The target is an NTF2-related export protein-like sequence from the ant Temnothorax, possibly a single domain of the full protein.

Target sequence: MVLCIFNAYDFDNKHLQNLLDPTIAKVRDFTQLYYEFLDNNRDMVLSMYVDHSFVIWNEHTIAGKEEIKNLWQKLPTSRHMMDSFEAYAIAADQTIFMVKINGFVEYEGYRRLKIRNNLMITAVDNSLKVVNDSIRVTLDNITTSL

Starting design, a 78-residue minibinder: VLRLSDLNFIDSEATLNDDDTATFTHKARPKDPDRPDEEITVRGVFRPTPDGLVAVFRDDKGNLIDVRAYNLKPTRLV

Predicted starting complex, target first:
């Protein structure tokens, strides 16, 4: 029995199968919680990092938990909205992930801005941790049209 | 000679490589006020290892900027 559908299934459904993977779903839930802590409980976001995590926030490179804490404390209160999510395991045992998020952020005193996060996330001790978060915040062309 | 802390980052992009690594590509400018207003590209390659994860950062000439090792003992989620 020859199934030509098999090859078409592989190309068309690979992205969908990735989105439905239970481990990828946990990574997505983790990134939603990460935004929720940034928005509503910034002290708790430090538990989502490891000692040598680093953040690139626009032009600023911030390394280490204490420096990252200081970064978040300097930013206005935020509200994040995730528009798209992609996650890919880069280790065969599904313990290390490259994650790309596009969305919007509203800072107190500002209208909505576009945000992009490029993250490395790892599973350690049955938890997820952010190793690196490279963040770019830019003007949203939609908001400037108003 | 340049280190990550010597750079102002302008933009970043992440790509999945064919060998199960990820590259974070950054546009950056040196912080040194005496330098021309020059843009460079910095690439950080993240590679899984048996004990965790290693990231190697190089500029567009191949010069090593930084190495970060994460000895995290990754374990599968239950």
């Amino acid at each position: 029995m020859v199934l030509c559908i098999f090859n078409a299934y592989d190309f068309d459904n690979k992205h969908l199968q990735n989105l439905l993977d239970p481990t990828i779903a946990k990574v997505r839930d983790f990134t939603q919680l990460y935004y929720e802590f940034l928005d509503n409980n910034r002290d708790m976001v430090l538990s989502m990092y490891v000692d040598h995590s680093f953040v690139i926030w626009n032009e600023h490179t911030i390394a280490g938990k204490e420096e990252i804490k200081n970064l978040w404390q300097k930013l206005p209160t935020s509200r994040h909205m995730m528009d798209s999510f992609e996650a890919y395991a880069i280790a065969a045992d599904q313990t290390i992930f490259m994650v790309k998020i596009n969305g919007f952020v509203e800072y107190e005193g500002y209208r909505r801005l576009k945000i992009r996060n490029n993250l490395m996330i790892t599973a350690v001790d049955n938890s997820l941790k952010v190793v690196n978060d490279s963040i770019r915040v830019t003007l949203d062309n939609i908001t400037t049209s108003l | 000679v340049l280190r990550l802390s010597d750079l102002n980052f302008i933009d970043s992009e992440a790509t999945l490589n064919d060998d199960d690594t990820a590259t974070f590509t950054h546009k950056a400018r040196p912080k040194d006020p005496d330098r021309p207003d020059e843009e460079i590209t910095v690439r950080g390659v993240f590679r899984p290892t048996p004990d965790g994860l290693v990231a190697v950062f190089r500029d567009d000439k191949g010069n090593l900027i930084d190495v970060r090792a994460y000895n995290l003992k990754p374990t599968r989620l239950v």

The site is formed mainly by the target's strands and loops, with Lys26 contributed by a helix. The binder meets it with its own strands and a C-terminal loop. All structures and binding changes here are computed predictions, and none is measured.

## Mutant 1: position 48

The first swap is Pro48 to Tyr, at a strand position resting against target Ile90, Ala91 and Ile96. The predicted result is a large loss of affinity. The mutant cannot be placed reliably on the target, but a plausible explanation is that the ring is too bulky for this nonpolar patch.

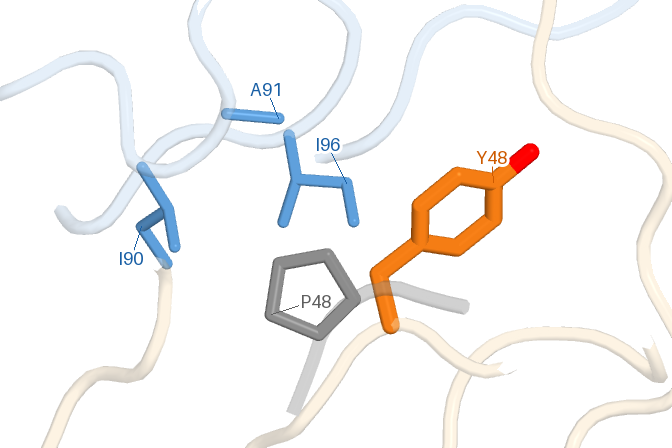
Pro48 to Tyr beside target Ile90, Ala91 and Ile96, with the old side chain gray, the new one orange and target residues blue, as in all close-ups. These views use one predicted model apiece and draw its polar contacts as dashes; the discussion ignores those that don't recur across predictions.

## Mutant 2: positions 9, 74 and 76

This mutant combines Phe9 to Lys, Pro74 to Tyr and Arg76 to Asn. Phe9 lies against target Ile56 and Glu59, pairing backbones with the latter, while the loop residues Pro74 and Arg76 touch target Thr95 and Asp93, respectively. The mutant is predicted to engage the target far less tightly than the running best does. Its binding mode is uncertain. Losing the aromatic cover on Ile56 may contribute, though no swap is isolated.

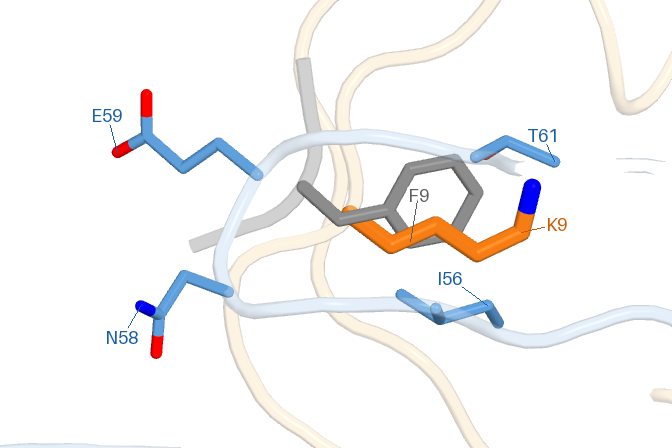
Phe9 to Lys near target Ile56, Asn58, Glu59 and Thr61.

## Mutant 3: positions 13, 15 and 75

The swaps are Glu13 to Asp, Thr15 to Glu and Thr75 to Pro. Glu13 and Thr15 only graze target Asn118 and Met98, whereas Thr75 hydrogen bonds to the backbones of target Ala123 and Asp125. Against the running best, predicted binding is weaker. No dependable complex emerges. Pro75 is a reasonable suspect, since proline lacks both threonine's backbone NH and its hydroxyl.

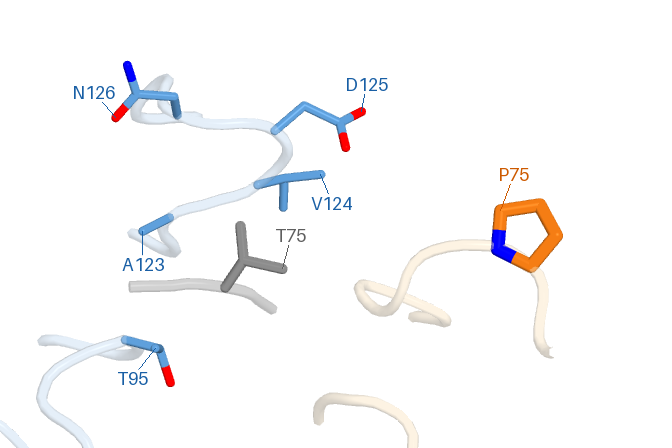
Thr75 to Pro, laid onto the earlier design's pose, near target Thr95, Ala123 and Asp125.

## Mutant 4: positions 24, 46 and 48

Three strand positions change: Phe24 to His, Phe46 to Trp and Pro48 to Phe. Phe24 covers target Met98, Asn118, Leu119 and Met120; Phe46 meets target Phe54, Met120 and Asn132; and Pro48 adjoins target Ile90, Ala91 and Ile96. Modelled affinity falls sharply, and the binder's placement is unresolved. Added polarity or bulk could each disturb this largely hydrophobic region, and an aromatic ring at 48 echoes mutant 1.

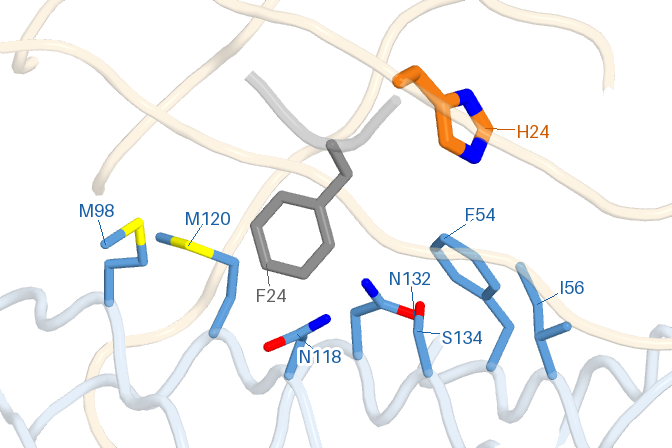
Phe24 to His, laid onto the earlier design's pose, near target Met98, Asn118 and Met120.

## Mutant 5: position 77

Leu77 to Gln alters a loop residue nestled among target Lys26, Ala123, Asn126, Ser127 and Leu128. The binder bearing Gln77 is expected to hold the target less tightly than the running best does. Its contacts cannot be assigned with confidence. A polar amide probably substitutes poorly for leucine against these nonpolar side chains and the aliphatic stem of Lys26.

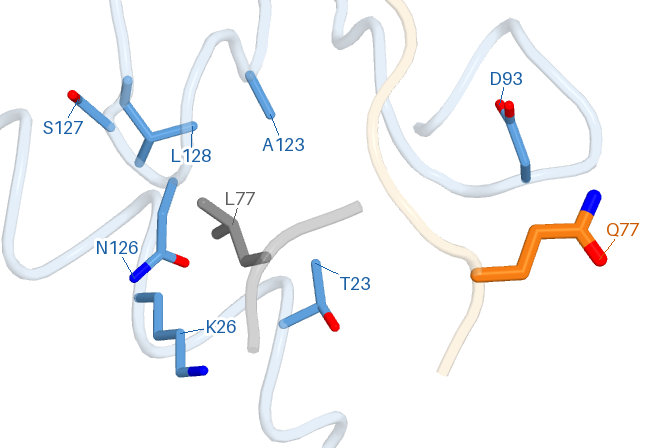
Leu77 to Gln, laid onto the earlier design's pose, among target Lys26, Ala123, Asn126 and Leu128.

## Mutant 6: positions 12, 16 and 72

This mutant carries Ser12 to Ile, Leu16 to Tyr and Leu72 to Tyr. Ser12 hydrogen bonds through its backbone to target Arg116, Leu16 touches target Tyr88, and Leu72 touches target Val50 and Thr122. Relative to the running best, predicted binding is about equivalent. Ile12 keeps the backbone bond and reaches target Asn118 and Ser134, Tyr16 adds target Ile90, and Tyr72 trades target Val50 for Val124. The extra contact brings no evident benefit, and the starting design remains the running best.

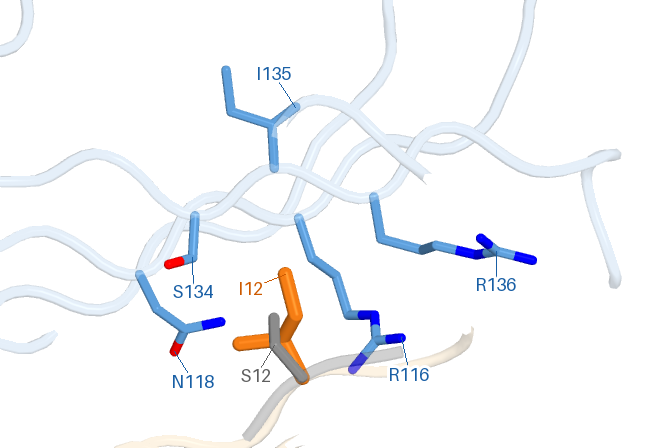
Ser12 to Ile near target Arg116, Asn118 and Ser134.

## Mutant 7: position 22

Ala22 to Ile enlarges a strand residue facing target Ile90 and Met98. The computed outcome is a large affinity loss, with no trustworthy arrangement of the two chains. Both residues are hydrophobic, so size is the likelier problem: a branched side chain may push the surfaces apart where a methyl fits.

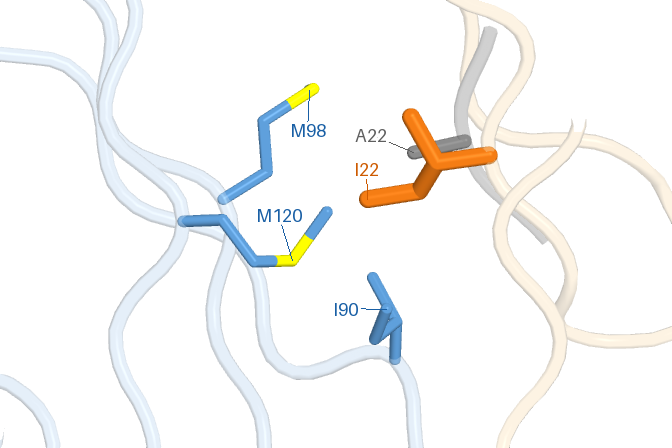
Ala22 to Ile facing target Ile90, Met98 and Met120.

## Mutant 8: position 76

Arg76 to Pro replaces a loop residue that leans on target Asp93 without forming a salt bridge. The binder bearing Pro76 is predicted to engage the target more tightly, and it becomes the running best. The proline rests on target Thr95 instead. Its ring may also stiffen the loop between the contacts made by binder Thr75 and Leu77.

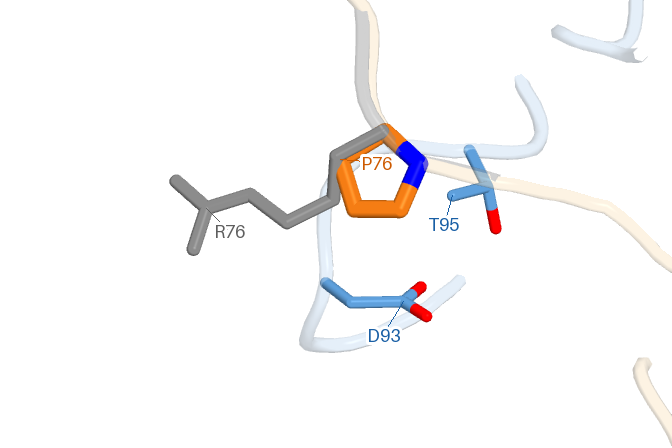
Arg76 to Pro beside target Asp93 and Thr95.

## Mutant 9: position 74

Pro74 to Arg changes a nearby loop residue whose only partner is target Thr95. Compared with the running best, modelled binding is much stronger, and the swap is retained. Arg74 forms a salt bridge with target Asp93, hydrogen bonds to Thr95 and lies along Thr95 and Ile96. Elsewhere, binder Ala14 gains packing against target Lys100. Arginine probably suits this spot because its stem covers nonpolar surface while its charged tip reaches the carboxylate.

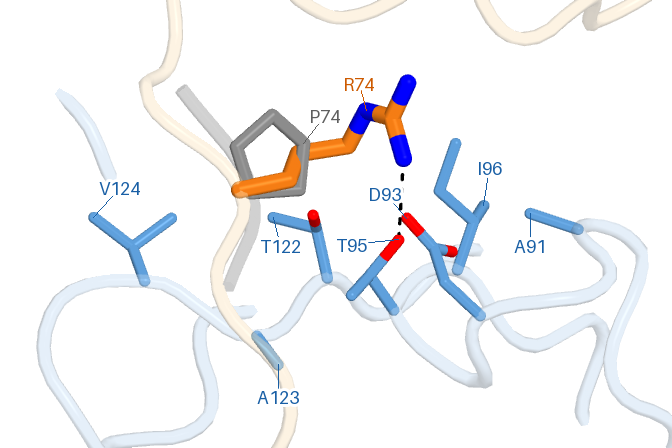
Pro74 to Arg near target Asp93, Thr95 and Ile96.

## Mutant 10: positions 16, 20 and 44

The swaps, all in strands, are Leu16 to Pro, Asp20 to Gly and Gly44 to Asn. In the running best, Leu16 contacts target Lys14, Tyr88 and Ile90, Asp20 brushes target Ile90, and Gly44 has no consistent partner. The prediction is an affinity gain, so all three carry forward. Pro16 sits against target Tyr88 and Met98, while positions 20 and 44 remain peripheral. Binder Phe24 gains target Ser134, but Ala14 and Phe46 lose their packing on target Lys100 and Phe54, respectively. These mixed changes do not clearly explain the gain.

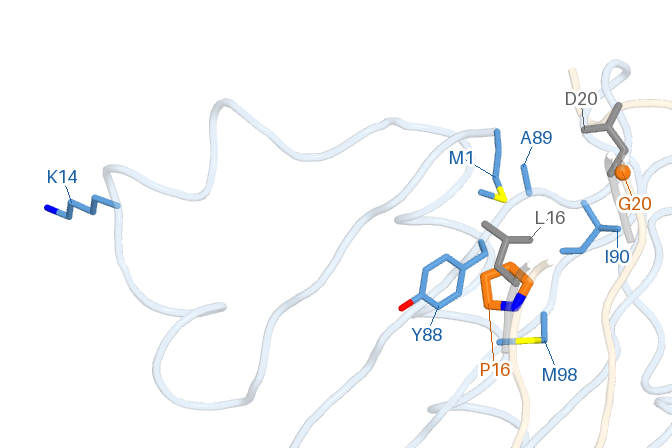
Leu16 to Pro and Asp20 to Gly near target Lys14, Tyr88, Ile90 and Met98.

## Mutant 11: positions 24, 74 and 77

This mutant joins Phe24 to Asn, Arg74 to Ile and Leu77 to Met. Phe24 covers the patch around target Met98 and Met120, Arg74 pairs with target Asp93, and Leu77 sits between target Lys26 and Leu128. The mutant is expected to bind far less tightly than the running best does. Asn24 hydrogen bonds to target Asn132 but gives up the ring's packing, Ile74 retains only target Thr95, and Met77 loses target Lys26. Neighboring loop hydrogen bonds also rearrange. The lost packing and salt bridge probably both matter, though their shares are unknown.

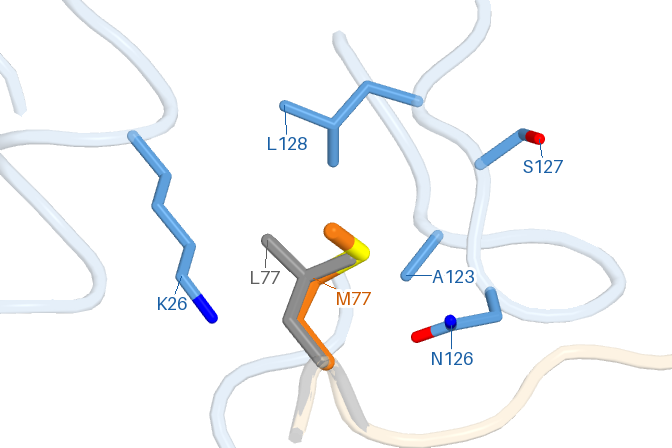
Leu77 to Met among target Lys26, Ala123, Asn126, Ser127 and Leu128.

## Mutant 12: position 72

Leu72 to Ile reshapes a loop side chain that now touches target Val50, Thr122 and Val124. Set against the running best, predicted binding is essentially equivalent, and Leu72 stays. Ile72 keeps Thr122 and Val124 but leaves Val50, suggesting that the exact fit here matters little.

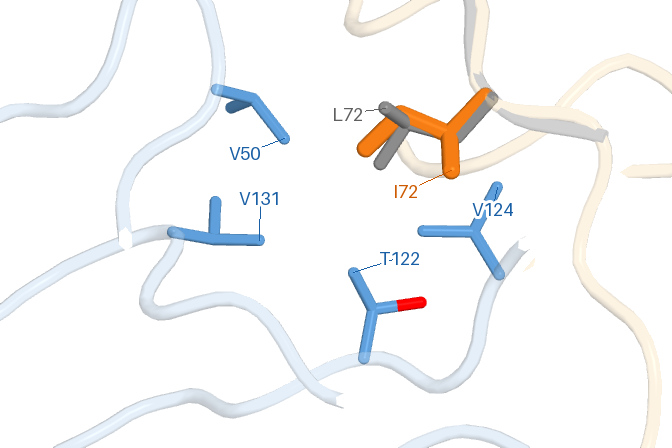
Leu72 to Ile near target Val50, Thr122 and Val124.

## Mutant 13: positions 28, 53 and 78

The swaps are Ala28 to Val, Leu53 to Ile and Val78 to Gln. Ala28 has no regular target partner, the strand residue Leu53 contacts target Ile96 and Val131, and the terminal Val78 hydrogen bonds through its backbone to target Lys26 and Asn126. Computed affinity rises, making this the running best. Val28 still makes no lasting contact, Ile53 exchanges Val131 for target Thr122, and Gln78 keeps the backbone bonds while lying against Asn126. Binder Arg68 also gains a hydrogen bond to the backbone of target His52. A closer overall fit may be responsible, but no single swap can be credited.

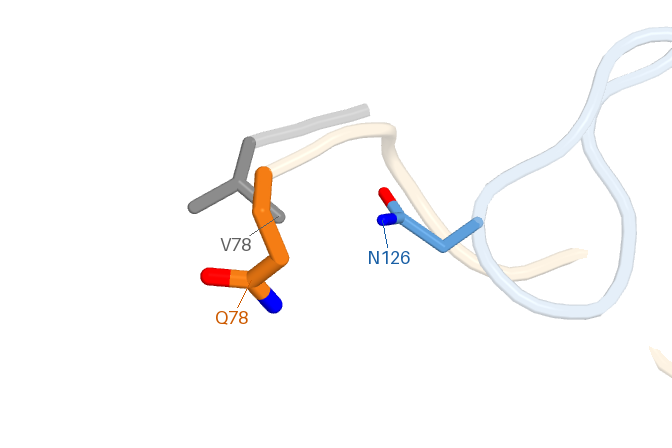
Val78 to Gln beside target Asn126.

## Mutant 14: position 74

Arg74 to Gln puts a neutral amide in place of the residue engaging target Asp93, Thr95 and Ile96. The binder bearing Gln74 is predicted to grip the target less tightly than the running best does. Glutamine touches Thr95 and hydrogen bonds to target Thr122, but the salt bridge and Ile96 contact disappear, as does binder Arg68's bond to target His52. Together with mutant 9, this suggests that arginine's charge and reach matter more than polarity alone.

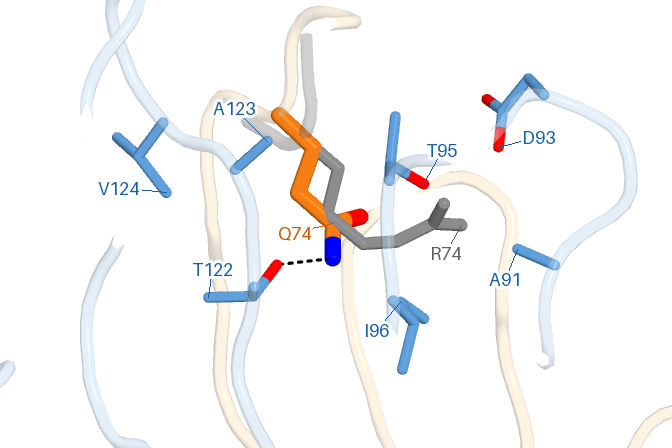
Arg74 to Gln near target Asp93, Thr95, Ile96 and Thr122.

## Mutant 15: positions 14, 53 and 72

This mutant combines Ala14 to Lys, Ile53 to Leu and Leu72 to Arg. Ala14 faces target Met98 and Asn118, with a backbone hydrogen bond to target Lys100. Ile53 contacts target Ile96 and Thr122, and Leu72 contacts target Thr122 and Val124. Versus the running best, modelled binding is far weaker, and the complex is poorly defined. Because earlier designs accommodate Leu53, the new charges are likelier causes: lysine could crowd or repel target Lys100, and arginine may suit the surface around Val124 poorly.

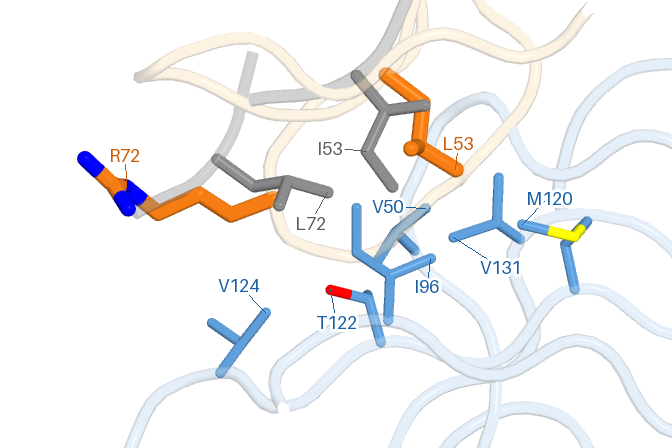
Leu72 to Arg and Ile53 to Leu, laid onto the earlier design's pose, near target Ile96, Thr122 and Val124.

## Mutant 16: positions 1, 15 and 72

The swaps are Val1 to Gly, Thr15 to Glu and Leu72 to Val. Val1 lacks a stable target contact, Thr15 skims target Met98, and Leu72 touches target Thr122 and Val124. Predicted affinity is at about parity, so the running best stands. Gly1 and Glu15 remain marginal, and Val72 shifts to target Val50. Position 72 again appears tolerant, and the acceptance of Glu15 makes it a less likely cause of the loss in mutant 3.

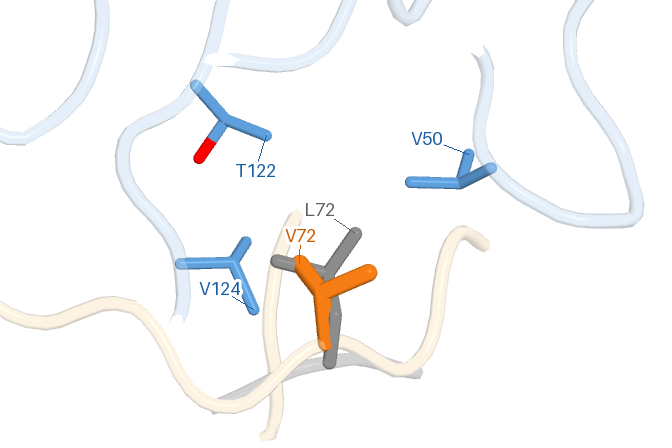
Leu72 to Val near target Val50, Thr122 and Val124.

## The best design and the target's preferences

The best design overall is mutant 13, predicted to bind far more strongly than the start, with a confidently modelled interface. It carries Pro16, Gly20, Val28, Asn44, Ile53, Arg74, Pro76 and Gln78.

Final sequence: VLRLSDLNFIDSEATPNDDGTATFTHKVRPKDPDRPDEEITVRNVFRPTPDGIVAVFRDDKGNLIDVRAYNLKRTPLQ

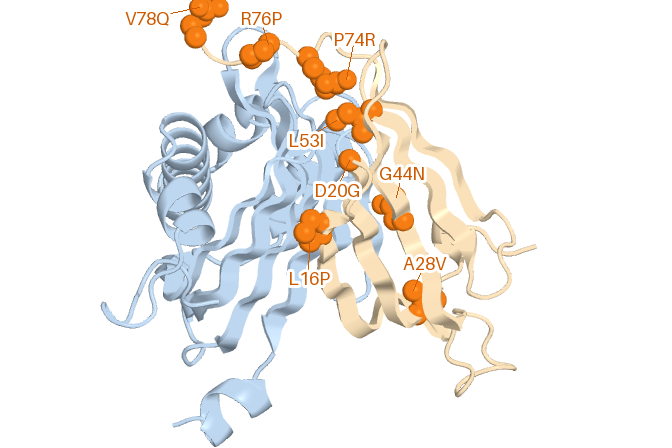
The whole final complex, with the target pale blue, the binder pale orange and side chains that differ from the start as orange spheres.

The predictions favor a closely fitted hydrophobic center. Binder Ala22 and Pro48 are best kept compact against target Ile90, Met98 and Ile96. Phe24 and Phe46 cover the surface around target Met120, and Phe9 covers target Ile56 beside a backbone pairing with Glu59, although these phenylalanines are only ever changed alongside other residues.

In the binder's C-terminal loop, the predictions favor arginine at 74 to reach target Asp93, proline at 76 against target Thr95, and leucine at 77 beside target Lys26 and Leu128. Thr75 appears worth keeping for its backbone bond to target Ala123. Position 72 accepts several uncharged, hydrophobic side chains.

The predictions most clearly disfavor added bulk at 22 or 48, a polar amide at 77 and loss of the charge at 74. Combined swaps also argue, less firmly, against polar residues at 9 or 24, proline at 75 and positive charges at 14 or 72.